The starting design is a nanobody directed at acylphosphatase from Enterococcus dongliensis, and all three of its CDR loops rest against the enzyme. The structures and outcomes described here are computed predictions, with no measurement behind them.

Target sequence: MKMHFNITGRVQGVGFRYTTYQLAVEIGVTGTVKNEADGSVTIEAVGTSEQIEQFLTRLKNPQNPFAKVKHIEQYEDPTIKDFDKFSVVY

Starting nanobody: QVQLVESGGGLVQAGGSLRLSCVVSGSIGSDYYMGWYRQAPGKQRELVAAITGGGLTAYVDSVKGRFTISKDNAKKTVYLQMNSLKPEDTADYFCNLIGDGPPLFGVWGQGTQVTVSS

Modelled complex:
Amino acid sequence: MKMHFNITGRVQGVGFRYTTYQLAVEIGVTGTVKNEADGSVTIEAVGTSEQIEQFLTRLKNPQNPFAKVKHIEQYEDPTIKDFDKFSVVY
Amino acid sequence: QVQLVESGGGLVQAGGSLRLSCVVSGSIGSDYYMGWYRQAPGKQRELVAAITGGGLTAYVDSVKGRFTISKDNAKKTVYLQMNSLKPEDTADYFCNLIGDGPPLFGVWGQGTQVTVSS
Repeated sequence: MKMHFNITGRVQGVGFRYTTYQLAVEIGVTGTVKNEADGSVTIEAVGTSEQIEQFLTRLKNPQNPFAKVKHIEQYEDPTIKDFDKFSVVY
Repeated sequence: QVQLVESGGGLVQAGGSLRLSCVVSGSIGSDYYMGWYRQAPGKQRELVAAITGGGLTAYVDSVKGRFTISKDNAKKTVYLQMNSLKPEDTADYFCNLIGDGPPLFGVWGQGTQVTVSS
């Protein structure tokens, strides 16, 4: 399953990409996370349907003391490449 | 590479004050937060206070009004001012830095012991 997420809220300047990375590694999701110029965060996520569901659920309630997720736009995108790890894109 | 050096721990009487310092070496970028955590014997490490690069702060309820986290960007140092100390504040205090780089990092200091005697 290959998913695109765009996340808005207080998600930049608060270490959100690192905590997202740790979550992905814990669950076994591969892909990328990137800060966008508009203040949002984009995630490309690859995993089983169960892994993606767990990732999305925990992403909505980050354990980061500062991050606040207000909205997540999501869709399946089969053009997302396969990844062997989860990485921050700069 | 990023390294953290804590200082300022020690022995203090209840009601007293200490100021902890955490000096950052290396490049940390702009998307980060730093925090003070503590661990008492036989307990899990818990968050005490944290501050973002932009100056947002968070505190655990048990220290609100007594502890203040602050930073000096020029010195790349984060401080924890601890006032009205209680014996239950006795712990090893650790500085932590979470940042997304480049490179991506999560770094802990070595810790500084705070002992509050009654």

Residues are numbered sequentially along each chain, without an antibody numbering scheme. In the nanobody's CDR1, D31 hydrogen-bonds to the backbone of the target's G13, V14 and G15 and to its N35, and forms a salt bridge with its R17. Nearby, binder Y33 lies against the target loop of N64, P65 and F66. From CDR2, A50, T52, L56 and A58 gather around target F66, with L56 also reaching R10. In CDR3, I98 meets target Y18, D100 engages R17 and Y90, P102 rests on Y90, and L104 touches Y18, Y21 and V88. Each design below makes one change to the running best, initially this nanobody, and is compared with it.

The first change, D31K, puts lysine in place of the CDR1 aspartate that holds the target's G13 to G15 backbone, R17 and N35. The design scores far below the start, and no reliable bound structure emerges. A carboxylate suits backbone NH groups and a neighboring arginine, whereas lysine probably forfeits those bonds and repels R17.

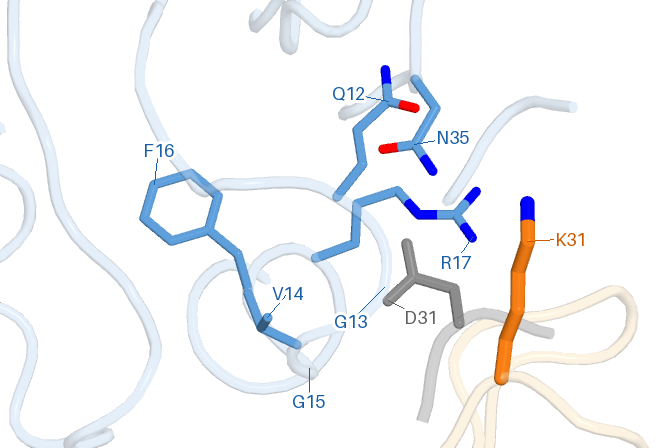
D31K, with the old side chain in gray, the new one in orange and target residues, including G13 to G15, R17 and N35, in blue. Only one of the repeated predictions is pictured each time, with dashes for its possible hydrogen bonds; only those that persist from model to model count as bonds in the text.

Y33H substitutes histidine for the CDR1 tyrosine lying against target N64, P65 and F66. Predicted affinity falls sharply, and the nanobody's placement becomes uncertain. The smaller, more polar ring may cover the proline and phenylalanine too poorly.

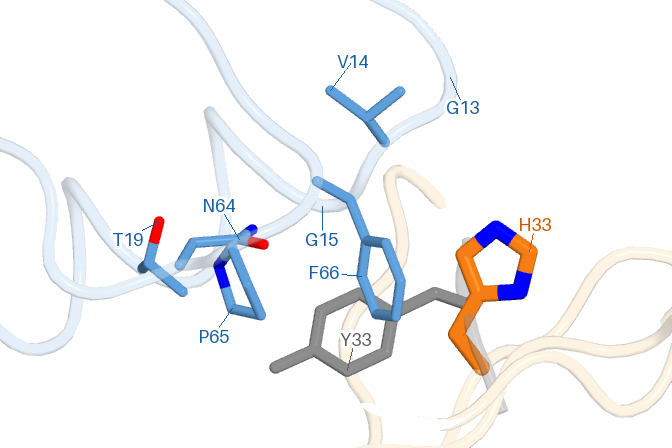
Y33H with target G13 to G15 and N64 to F66.

In CDR2, A58N replaces an alanine that touches target F66. This design scores above the start. The asparagine keeps that contact, reaches P65 and hydrogen-bonds to its backbone, which plausibly explains the gain. Elsewhere, binder A50 meets P65 and D100 bonds to the Y18 backbone, while D31 loses its bonds to V14 and N35 and L56 leaves R10. A58N enters the running best.

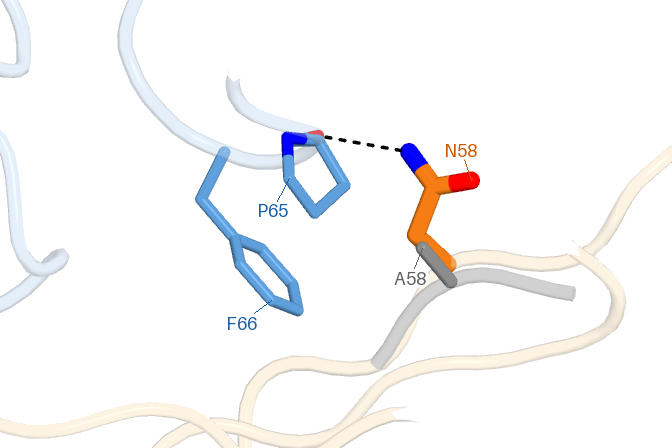
A58N with target P65 and F66.

P102R exchanges the CDR3 proline resting on target Y90 for arginine. The change is predicted to be harmful. Arginine still touches Y90, but binder D100 loses its packing against R17 and its bond to the Y18 backbone, suggesting that the loop has shifted.

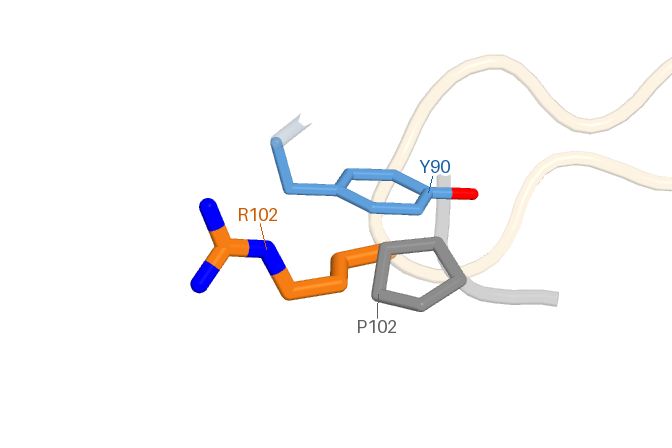
P102R with target Y90.

P102L tries leucine in place of the same proline beside target Y90. The design scores below the running best. Leucine makes no lasting contact with the target, and binder D100 loses its backbone bond to Y90, although binder L47 and L56 pick up P65 and R10, respectively. Since both replacements disturb D100, proline's rigid ring probably helps shape CDR3. It is retained.

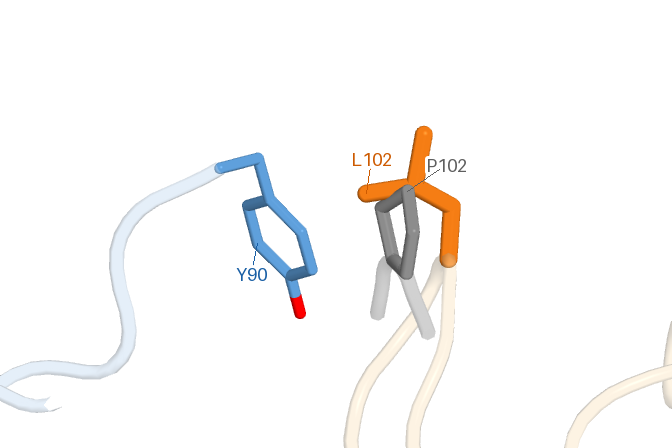
P102L with target Y90.

A50W places tryptophan at a CDR2 position where alanine touches target P65 and F66. Predicted affinity falls steeply, and the complex cannot be modelled with confidence. Where a methyl group already reaches the target, an indole ring likely has no room.

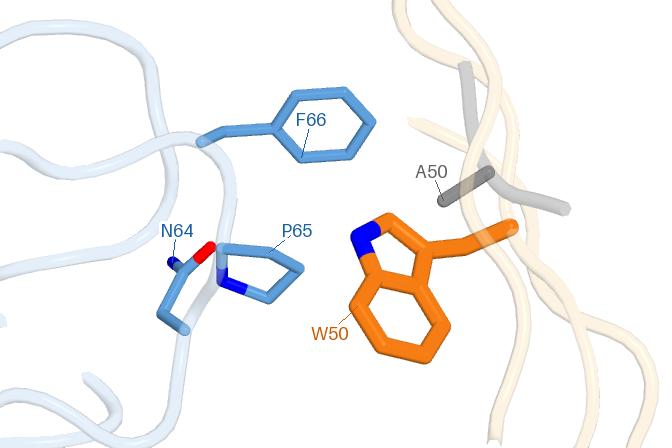
A50W with target N64, P65 and F66.

T52S removes a methyl group from the CDR2 threonine next to target F66. The design scores below the running best. Serine still touches F66; binder L56 regains R10, and D100 loses its bond to the Y18 backbone. A more polar side chain may suit this aromatic neighbor less well, though the contacts offer no clear explanation.

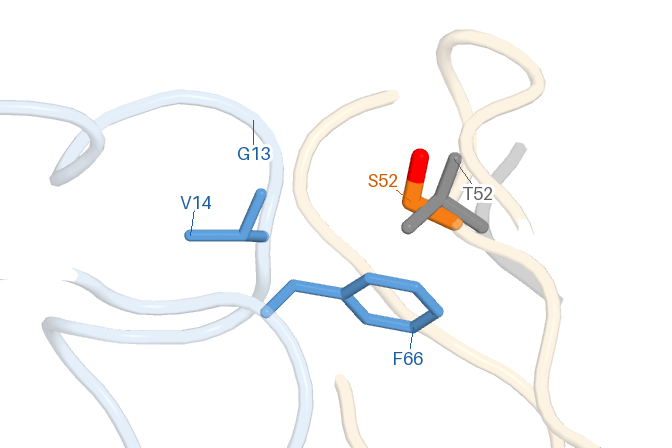
T52S with target G13, V14 and F66.

Y33R brings arginine to the CDR1 position whose tyrosine now covers target P65 and F66. The change is predicted to be very harmful, leaving no dependable binding arrangement. A flexible, charged chain is presumably a poor substitute for a broad ring on this nonpolar surface.

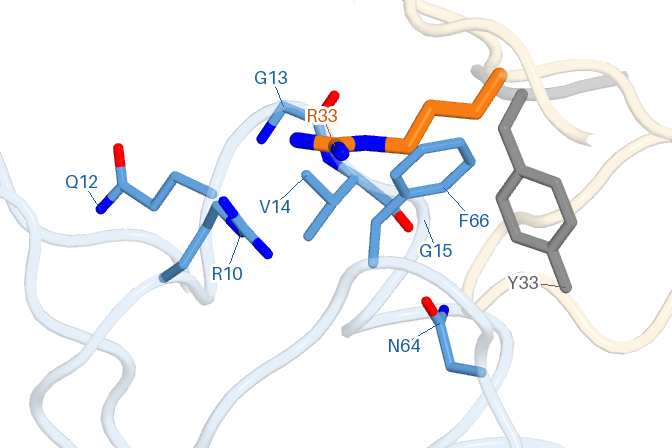
Y33R, laid onto the earlier design's pose, with target R10, Q12 to G15, N64 and F66.

D100S alters the CDR3 aspartate that touches target G15 and R17, forms a salt bridge with R17 and hydrogen-bonds to the backbone of R17 and Y18, while its own backbone bonds to Y90. Predicted affinity rises. Serine gives up the salt bridge and the G15 contact but keeps the hydrogen bonds and still lies against R17. Binder D31 recovers its bond to V14 and L56 returns to R10, while A50 leaves P65. A small hydroxyl may satisfy the target backbone without the cost of burying another charge near D31. D100S joins A58N in the running best.

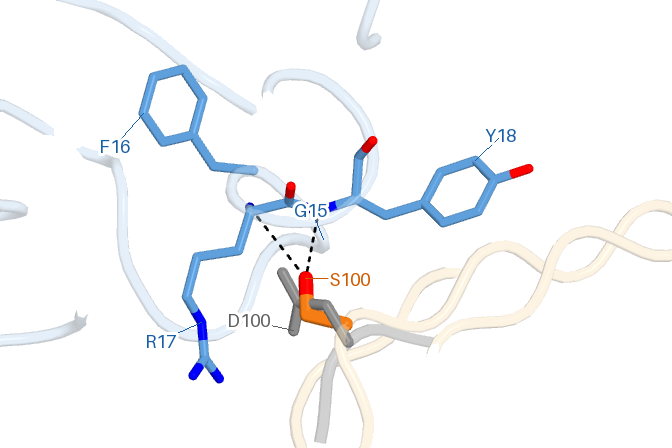
D100S with target G15, F16, R17 and Y18.

T52A trims the CDR2 threonine beside target F66 to alanine. The design scores about level with the running best. Alanine keeps the F66 contact, and binder A50 again reaches P65. Because alanine is tolerated, the setback with serine is unlikely to reflect size alone; a little nonpolar surface may be what matters. Threonine stays.

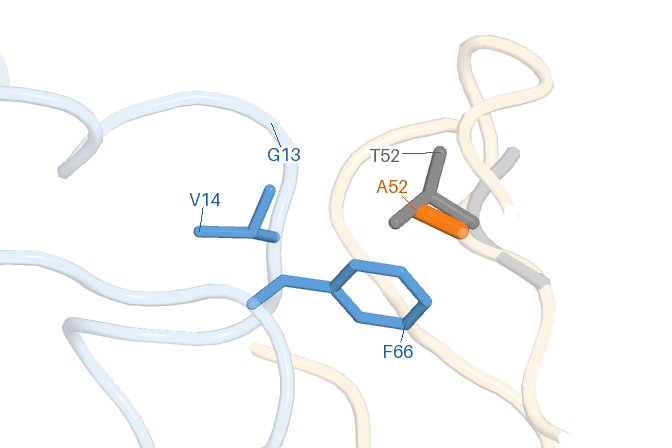
T52A with target G13, V14 and F66.

Y33L offers leucine in place of the CDR1 tyrosine against target P65 and F66. The design scores far below the running best, with no convincing docked structure. Hydrophobicity alone appears insufficient. Taken with histidine and arginine, this suggests that the site needs tyrosine's large, flat ring, and perhaps its hydroxyl.

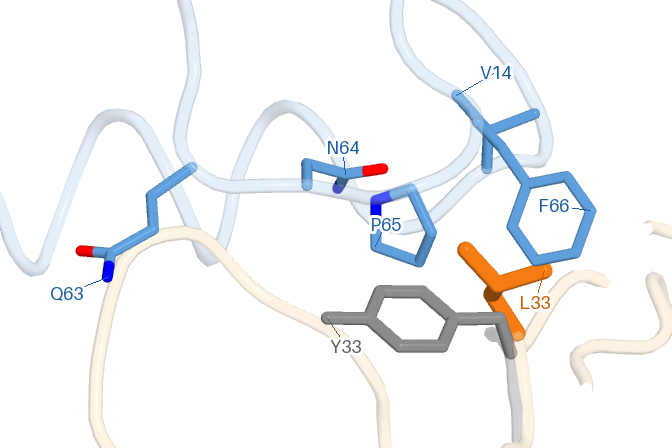
Y33L, laid onto the earlier design's pose, with target V14 and Q63 to F66.

G99N adds a side chain to a CDR3 glycine that only grazes target Y18. The change is predicted to be helpful. Asparagine makes scarcely any contact either, but the backbone of binder G106 now hydrogen-bonds to Y18. The benefit is probably indirect, since replacing a flexible glycine can steady a loop. G99N is carried forward.

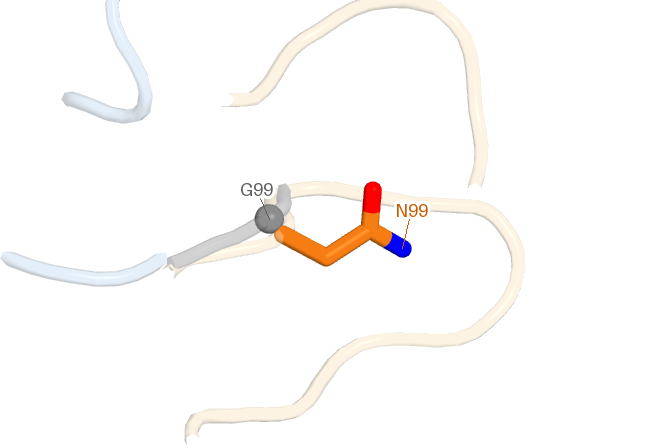
G99N, with no target residue close enough to be drawn.

Further along CDR3, F105T swaps a phenylalanine that just brushes target Y18 for threonine. Predicted affinity rises. Threonine remains at the fringe of Y18, and binder D31 regains its hydrogen bond to target N35. Shedding a little-used ring may let the nanobody settle differently, but the local contacts do not explain the gain. The running best takes on F105T.

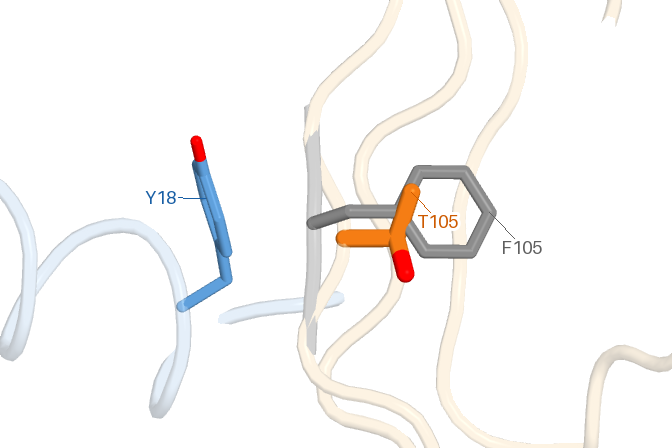
F105T with target Y18.

N99H puts histidine in place of the CDR3 asparagine, which has only marginal contact with target Y18. Predicted affinity is essentially unchanged. Histidine is just as peripheral, and binder Y33 gains contact with target N64. This fits the idea that position 99 benefits from having a side chain more than from a particular interaction. Asparagine is kept.

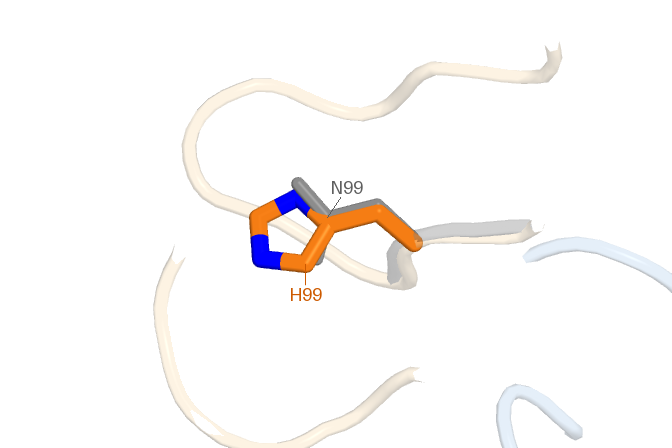
N99H, with no target residue close enough to be drawn.

L56E introduces glutamate where the CDR2 leucine lies against target R10 and F66. The change is predicted to be harmless but brings no gain. Glutamate keeps both contacts and forms a salt bridge with R10; binder Y33 reaches N64, while T52 loses a contact it has acquired with V14. The charge pair may only repay the cost of drawing glutamate out of water, and leucine remains.

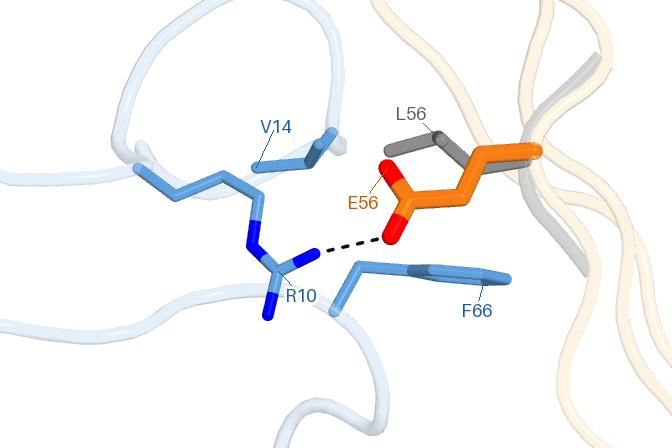
L56E with target R10, V14 and F66.

S100F substitutes phenylalanine for the CDR3 serine that bonds to the backbone of target R17 and Y18 and, through its own backbone, to Y90. Predicted affinity falls drastically, and no trustworthy complex is obtained. The ring cannot make serine's side-chain hydrogen bonds and is probably too bulky for a site that accepts serine or aspartate.

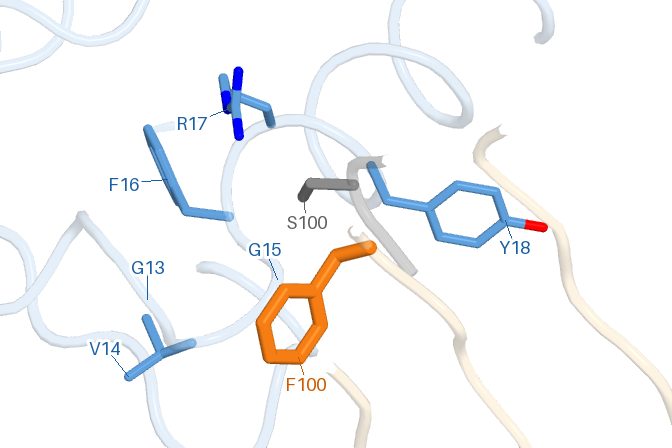
S100F with target G13 through Y18.

The best design overall combines A58N, G99N, D100S and F105T. It scores far above the start, and its interface is predicted with confidence.

Final nanobody: QVQLVESGGGLVQAGGSLRLSCVVSGSIGSDYYMGWYRQAPGKQRELVAAITGGGLTNYVDSVKGRFTISKDNAKKTVYLQMNSLKPEDTADYFCNLINSGPPLTGVWGQGTQVTVSS

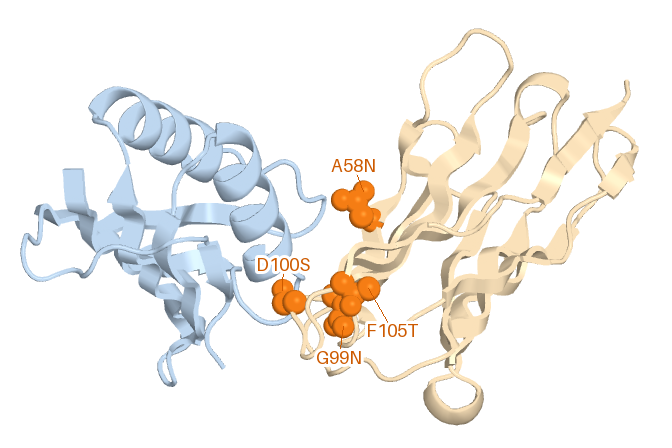
The whole final complex, with the target in pale blue, the binder in pale orange and the side chains that differ from the start as orange spheres.

For this target, the predictions favor compact polar side chains against the backbone from G13 to Y18: aspartate at binder position 31, where it also pairs with target R17, and serine at 100. Around target P65 and F66, they favor tyrosine at binder position 33, a small residue at 50, threonine or alanine at 52, and asparagine at 58 to bond with the P65 backbone. Position 56 accepts leucine or glutamate, so an added salt bridge is no guarantee of improvement.

In CDR3, the predictions favor proline at 102 against target Y90, asparagine or histidine over glycine at 99, and threonine over phenylalanine at 105. Binder I98 and L104 supply nonpolar contact around target Y18, though neither is varied here. The changes to avoid are a positive charge at 31, bulky rings at 50 or 100, serine at 52, and giving up the tyrosine at 33 or the proline at 102.